Antibody Fv variants against a HicB-like antitoxin domain-containing protein

Target, a HicB-like antitoxin domain-containing protein (possibly a single domain of it): MKFKVMLEPSEEGGFTVFVPSLPGCISEGDTLEEALKNIREAIELYLEPVEDDYIVHDKVIVRELEL

Starting antibody Fv: VH: QVQLVQSGAEVKKPGASVKVSCKASGYISEFMAINWVRQAPGQGLEWMGWILLLRGSADYAQKVQGRVTMTADTSTSTAYMDLRSLRSDDTAVYYCARMDYAAVIVAMDVWGQGTTVTVSS VL: DIVMTQTPLSLSVTPGQPASISCKSSQSLDDDFIAWDLYWYLQKPGQPPQLLIYEISNRFSGVPDRFSGSGSGTDFTLKISRVEAEDVGIYYCMQEMLIRLTFGQGTKVEIK

Predicted structure:
């Protein structure tokens, strides 16, 4: 599955990269190449399975909701 | 839906500047880009750059880098394209078009009516 | 910088016959996670461009099914299975990569 990304360049020459379809999947880099590398890693982390099996059946992540 | 309405035709002399406006109506997302595309008489489409309407961040095509500034007024949902040091080969129809990176279909699906800019001595 | 090359630049077609337009990018659109995209636009005489195809092969709303897009990597094609009089205009492919846009030169389609 592929994702559209949105780049926001800064005056300092860096980039912020957003994945609008994955809420909270954001990264930055000082160069375009660095920012793209970081967003690929962020997407990979976003898509990794959570080791808690609770998500399989009932809830996203129970221990985060317990406060 | 979103509509884009552009400012009227302009006639300018070489060395002057022109500022074309593009007013967006309807829902405007955080990830909506306004792209500027021009077309000289009898020529193809040329992308000039984009601006994020609500954030004001912009980037420009290499050919116009240094001569163009794109800005936005969030209170009126209006994007502007300011082209300086006009030359006769800047004579074109200037279009704005939205591309919403948060939409289900990410494409330039809504275009303004075009603004004719004529640069003549 | 990405260059989009269209062939042919001009096409004269008998009504009811097929048409095929090629678009070649200077850089591949393949990626594991990030979508780089290919679009087709039609500009009818005196009008702004209008979207025909997005994501290489998806017809935009209201576009007749005689239009189809295909391709991958660097090679993309727009086909019109049976050209009609209303299909006259200039066809552009467009690439979106890293939010920068590049148009092909355009292919003028006429009825002979």
């Amino acid at each position: 599955m592929k994702f559209k990304v949105m780049l926001e360049p800064s005056e300092e020459g860096g980039f912020t990269v957003f994945v609008p379809s994955l809420p909270g999947c954001i990264s930055e880099g000082d160069t375009l190449e660095e920012a793209l590398k970081n967003i690929r890693e962020a997407i990979e982390l976003y898509l990794e399975p959570v080791e808690d099996d609770y998500i399989v059946h009932d809830k996203v992540i129970v221990r985060e909701l317990e406060l | 839906q979103v509509q884009l309405v552009q400012s009227g035709a302009e006639v300018k002399k070489p060395g002057a500047s022109v500022k074309v406006s593009c007013k967006a109506s309807g829902y405007i997302s955080e990830f909506m880009a306004i792209n500027w595309v021009r077309q000289a008489p009898g020529q193809g489409l040329e992308w000039m750059g984009w601006i994020l309407l609500l954030r004001g961040s912009a980037d420009y095509a290499q050919k116009v880098q240094g001569r163009v500034t794109m800005t936005a007024d969030t209170s009126t949902s209006t994007a502007y394209m300011d082209l300086r040091s006009l030359r006769s080969d800047d004579t074109a129809v200037y279009y704005c078009a939205r591309m919403d990176y948060a939409a289900v279909i990410v494409a330039m699906d809504v275009w303004g009516q075009g603004t004719t800019v004529t640069v003549s001595s | 910088d990405i260059v989009m090359t269209q062939t042919p630049l001009s096409l004269s077609v008998t009504p009811g016959q097929p048409a095929s337009i090629s678009c070649k990018s200077s850089q591949s659109l393949d990626d594991d996670f990030i979508a780089w995209d290919l679009y087709w636009y039609l500009q009818k005489p005196g009008q702004p461009p209008q979207l025909l195809i997005y994501e290489i092969s998806n017809r935009f709303s209201g576009v007749p099914d005689r239009f189809s897009g295909s391709g991958s990597g660097t090679d993309f094609t727009l086909k019109i299975s049976r050209v009609e009089a209303e299909d006259v205009g200039i066809y552009y492919c467009m690439q979106e990569m890293l939010i920068r846009l590049t148009f092909g030169q355009g292919t003028k389609v006429e009825i002979k």

The site covers the target's N-terminal stretch from M1 to P9, which runs from a loop into a strand, together with F18, P20 and a helix face bearing L36, I39, R40 and I43. At the start, the heavy-chain loops lie mainly over target M6, E8, P9, F18 and P20, while the light-chain loops follow K2 to L7 and reach the helix. Residues are numbered sequentially along each chain, not by an antibody scheme. All structures and binding effects here are computed, and none is measured.

Design 1. Heavy-chain R55L with light-chain I99A is predicted to be advantageous over the start. In CDR-H2, R55 gives up a salt bridge with target E8, and the leucine finds no lasting partner. In CDR-L3, I99 rests against target M6 and L7, whereas alanine keeps M6 and adds a backbone hydrogen bond to V5. Nearby, heavy-chain Y101 gains target P20 and light-chain L98 gains V5, while heavy-chain F31 loses M6 and light-chain Y39 loses its hydrogen bond to K4. The new backbone pairing may outweigh the losses, but neither mutation is tested alone. This becomes the working design.

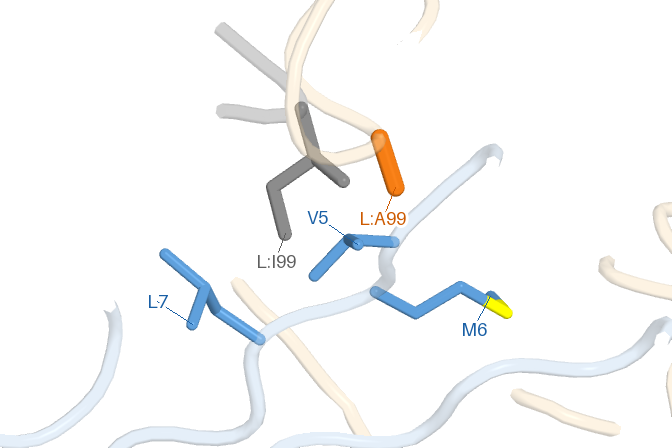
Light-chain I99A with target V5, M6 and L7, showing the old side chain in gray, the new one in orange and target residues in blue. Only one of the repeated predictions is pictured each time, with dashes for its possible hydrogen bonds; the text counts only contacts that most of the models share.

Design 2. Light-chain F33G is predicted to destabilize the complex severely. In CDR-L1, F33 pairs its backbone with target F3 and lays its ring against R40, I43 and E44. The glycine cannot be placed reliably. Removing the ring probably costs both the helix packing and some of the loop's rigidity. F33 stays.

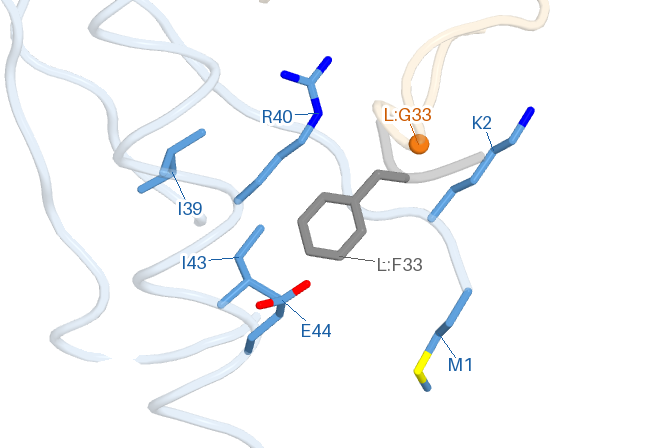
Light-chain F33G with target M1, K2, I39, R40, I43 and E44.

Design 3. Heavy-chain F31W is predicted to be tolerated, with essentially no change. This CDR-H1 phenylalanine lies against target F18 and P20, and tryptophan keeps both while also reaching M6. The patch seems to have room for a larger ring without rewarding it. The working design is unchanged.

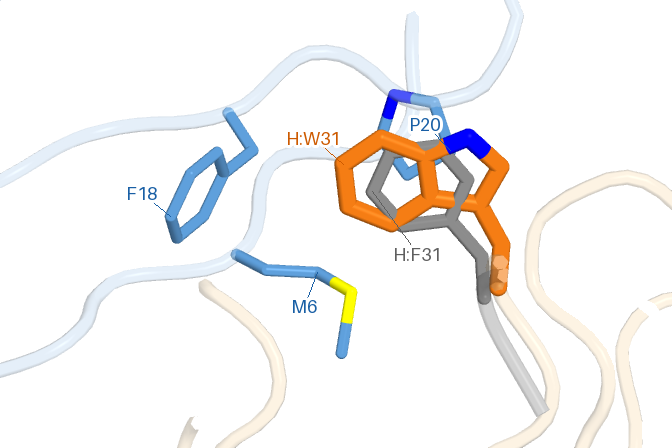
Heavy-chain F31W beside target M6, F18 and P20.

Design 4. For heavy-chain F31L, the predicted effect is damaging. Where phenylalanine meets target F18 and P20, leucine has no well-defined placement. Given the tryptophan result, a flat aromatic face appears to matter more here than hydrophobicity alone, as is common against proline and phenylalanine. F31 is retained.

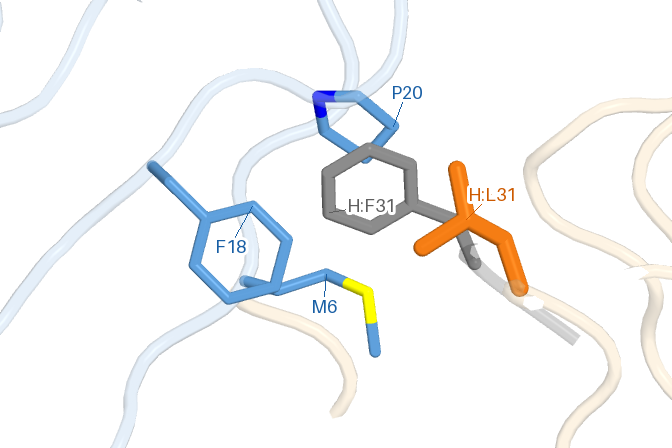
Heavy-chain F31L beside target M6, F18 and P20.

Design 5. Light-chain A99N is predicted to stabilize the complex. Alanine hydrogen-bonds only to target V5, whereas asparagine bonds to the backbone of both V5 and L7 and still touches M6. Its short amide is well suited to exposed backbone groups, which probably explains the gain. Heavy-chain F31 also regains target M6 and light-chain D30 forms a salt bridge with K2, although other residues lose packing against V5, P9 and P20. N99 is carried forward.

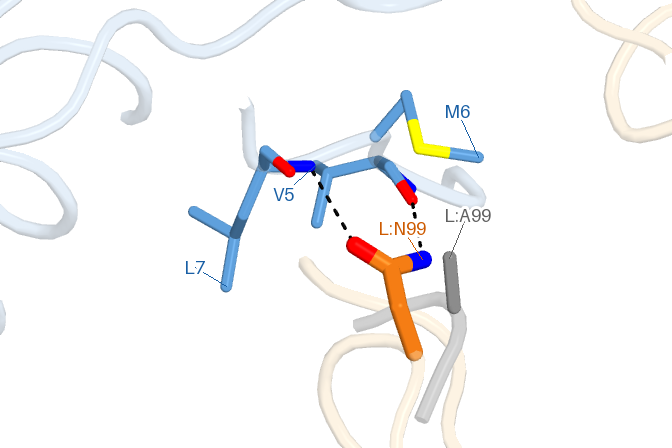
Light-chain A99N along target V5, M6 and L7.

Design 6. Together, heavy-chain Y101L, light-chain W36Q and light-chain E96D are predicted to be strongly damaging. In CDR-H3, Y101 covers target K4 and M6, while leucine shifts to M6 and P20. Light-chain W36 only grazes target K4, and glutamine makes no consistent contact. Light-chain D96 keeps the K4 salt bridge with a shorter side chain. The heavy-chain F31 contact with target M6 and the light-chain D30 bridge to K2 both disappear. Losing two aromatic rings around K4 is a plausible cause, but the three effects cannot be separated. None is kept.

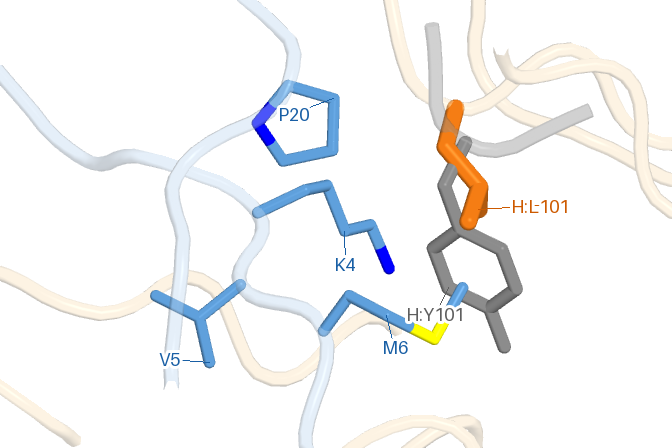
Heavy-chain Y101L with target K4, V5, M6 and P20.

Design 7. Light-chain A35D is predicted to be neutral. Both residues lie along target K2, F3 and K4 and make the same backbone hydrogen bond to F3. The carboxylate gains no salt bridge, and light-chain D30 loses its own with target K2. The working design keeps alanine.

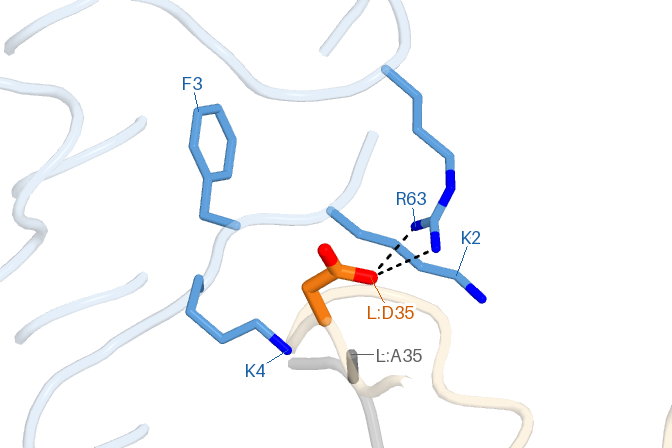
Light-chain A35D with target K2, F3, K4 and R63.

Design 8. Combining heavy-chain L55R with light-chain F33L and A35D is predicted to be advantageous. Arginine restores the salt bridge to target E8 and also leans on F18, where leucine had no regular contact. Light-chain L33 keeps the backbone bond to target F3 and the packing against R40 and I43, trading E44 for packing against F3. D35 repeats the contacts of alanine. Since A35D alone is neutral, the arginine is an appealing explanation, but its share is not isolated. All three mutations enter the working design.

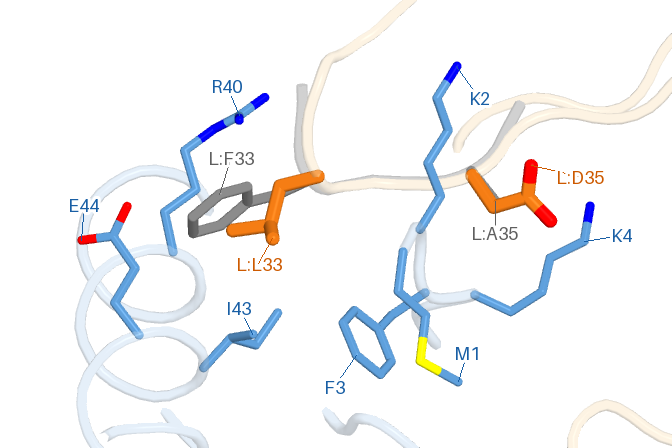
Light-chain F33L and A35D with target M1 to K4, R40, I43 and E44.

Design 9. Light-chain D31E and D37N are predicted to be tolerated, without a net gain. Like aspartate, E31 makes a backbone hydrogen bond to target K2 and a salt bridge with R40, and position 37 only brushes K4 with either residue. Heavy-chain V106 loses target K4 and light-chain L33 loses packing against F3 and I43, at no evident cost. The pair is not carried forward.

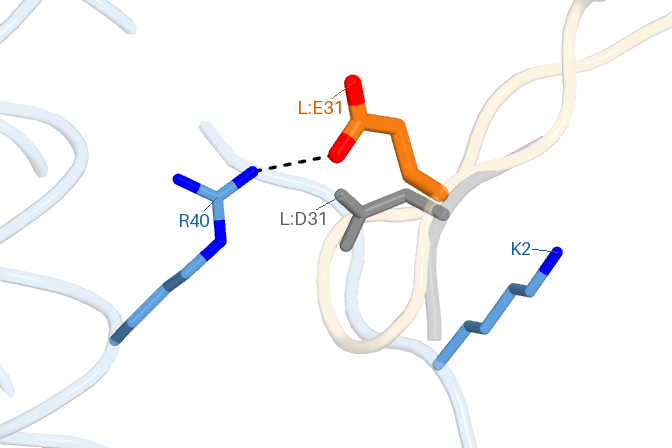
Light-chain D31E with target K2 and R40.

Design 10. Light-chain E96W is predicted to destabilize the complex. The CDR-L3 glutamate forms a salt bridge with target K4, whereas tryptophan only lies against the lysine. Light-chain D35 and D37 both take up salt bridges with K4, yet apparently do not make up for the change. The position of the charge may matter, or the ring may be too bulky. E96 stays.

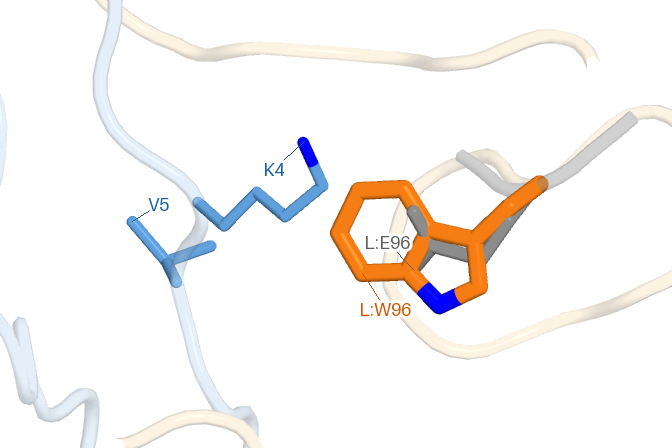
Light-chain E96W next to target K4 and V5.

Design 11. With heavy-chain F31Y and light-chain N99G, the complex is predicted to be greatly destabilized. Tyrosine keeps target F18 and P20 but loses M6. Glycine gives up the hydrogen bonds to target V5 and L7 and the M6 contact, leaving only a faint touch on V5. Light-chain D37 gains a bridge to target K4, and light-chain L98 gains V5. Design 5 makes the lost asparagine the likelier cause, though the tyrosine may contribute. Neither mutation is kept.

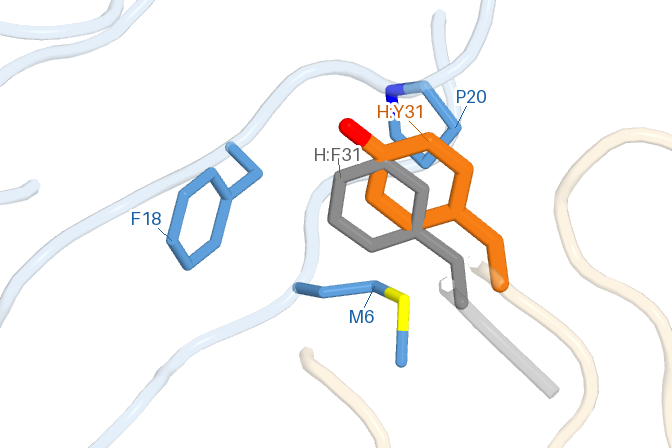
Heavy-chain F31Y beside target M6, F18 and P20.

Design 12. The prediction for light-chain L33W is advantageous. Leucine reaches only R40 and I43 on the target helix, while tryptophan spans L36, I39, R40 and I43 and preserves the backbone bond to F3. Light-chain I34 moves from target V5 to L36, and heavy-chain D59 picks up P9. Broader coverage of this largely nonpolar face seems to outweigh losing the light-chain D31 bridge to target R40 and the heavy-chain V106 contact with K4. W33 joins the working design.

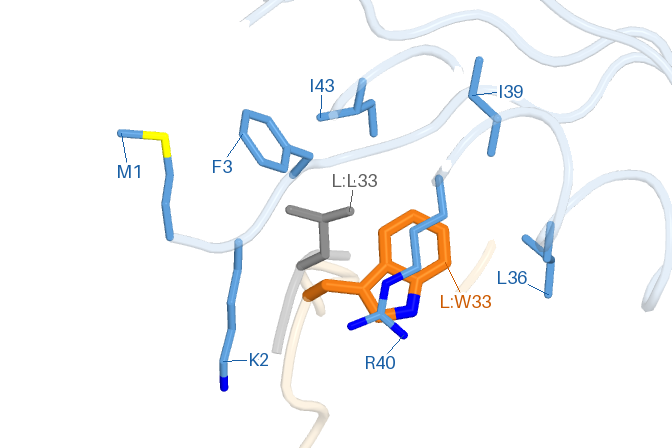
Light-chain L33W with target M1 to F3, L36, I39, R40 and I43.

Design 13. Light-chain D35G is predicted to be damaging. Glycine retains the backbone bond to target F3 but loses the packing along K2, F3 and K4, and light-chain I34 slips off target L36. Because alanine and aspartate perform alike in design 7, lost packing or added flexibility is a likelier cause than lost charge. D35 remains.

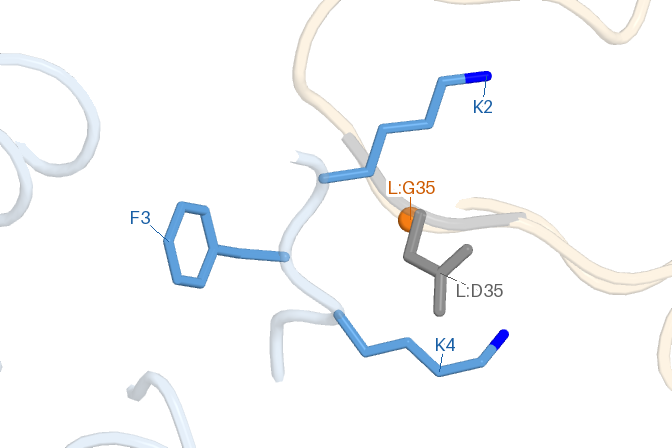
Light-chain D35G along target K2, F3 and K4.

Design 14. Light-chain W33Q is predicted to destabilize the complex. Glutamine holds the backbone bond to target F3, touches R40 and adds a hydrogen bond to E44, but leaves L36, I39 and I43. The light-chain D31 bridge to target R40 returns. These polar gains appear to be worth less than covering the hydrophobic face of the helix, and W33 is retained.

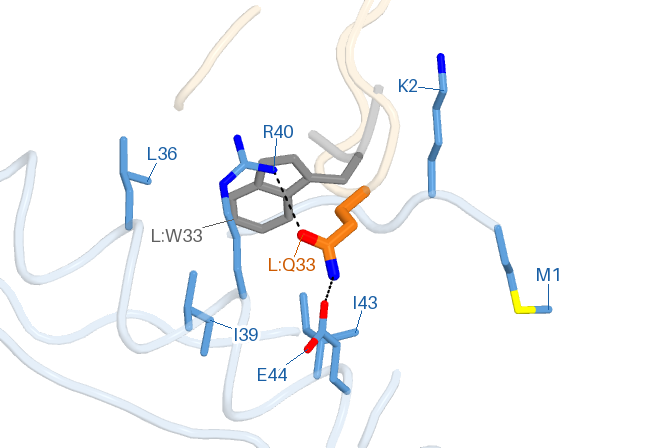
Light-chain W33Q with target M1, K2, L36, I39, R40, I43 and E44.

Design 15. For light-chain D35Y, a damaging effect is predicted. Tyrosine still lies along target K2, F3 and K4, but the backbone bond to F3 is gone, as is a salt bridge from light-chain D32 to target R40. The large ring probably pushes the loop out of register. The working design keeps D35.

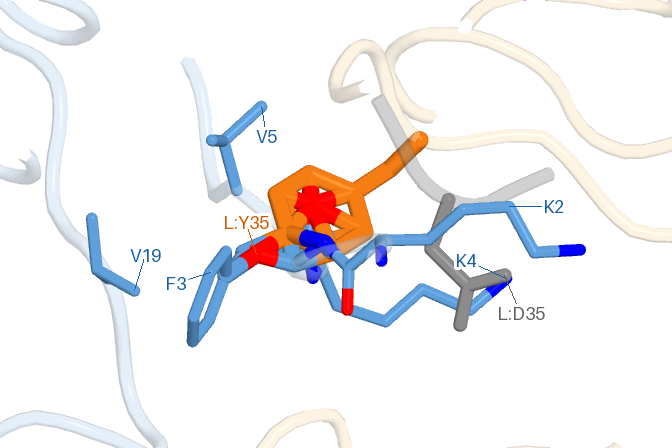
Light-chain D35Y with target K2 to V5 and V19.

The best overall is design 12, which is predicted to be far more favorable than the start and has a confidently modelled interface. It differs from the start by light-chain F33W, A35D and I99N, with heavy-chain position 55 back at arginine.

Final sequence: VH: QVQLVQSGAEVKKPGASVKVSCKASGYISEFMAINWVRQAPGQGLEWMGWILLLRGSADYAQKVQGRVTMTADTSTSTAYMDLRSLRSDDTAVYYCARMDYAAVIVAMDVWGQGTTVTVSS VL: DIVMTQTPLSLSVTPGQPASISCKSSQSLDDDWIDWDLYWYLQKPGQPPQLLIYEISNRFSGVPDRFSGSGSGTDFTLKISRVEAEDVGIYYCMQEMLNRLTFGQGTKVEIK

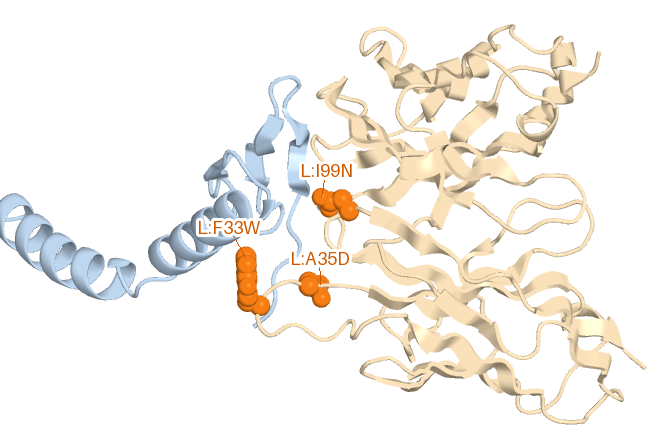
The whole final complex, with the target in pale blue, the antibody in pale orange and side chains that differ from the start as orange spheres.

Against this target, the predictions favor a binder that hydrogen-bonds to the N-terminal backbone and covers the hydrophobic surfaces beside it. Light-chain positions 33 and 35 pair with target F3, and asparagine at light-chain 99 engages V5 and L7. Position 33 does best with tryptophan spread across the helix, while position 35 suits a small side chain such as alanine or aspartate. Heavy-chain 31 favors phenylalanine or tryptophan against target F18 and P20, and light-chain 96 favors glutamate facing K4. Heavy-chain R55 at target E8 and heavy-chain Y101 over K4 and M6 belong to the favored interface, though neither is tested alone.

The predictions argue against glycine at light-chain 33 and 35, and probably at 99. They also disfavor glutamine at light-chain 33, bulky rings at light-chain 35 or 96, and leucine at heavy-chain 31.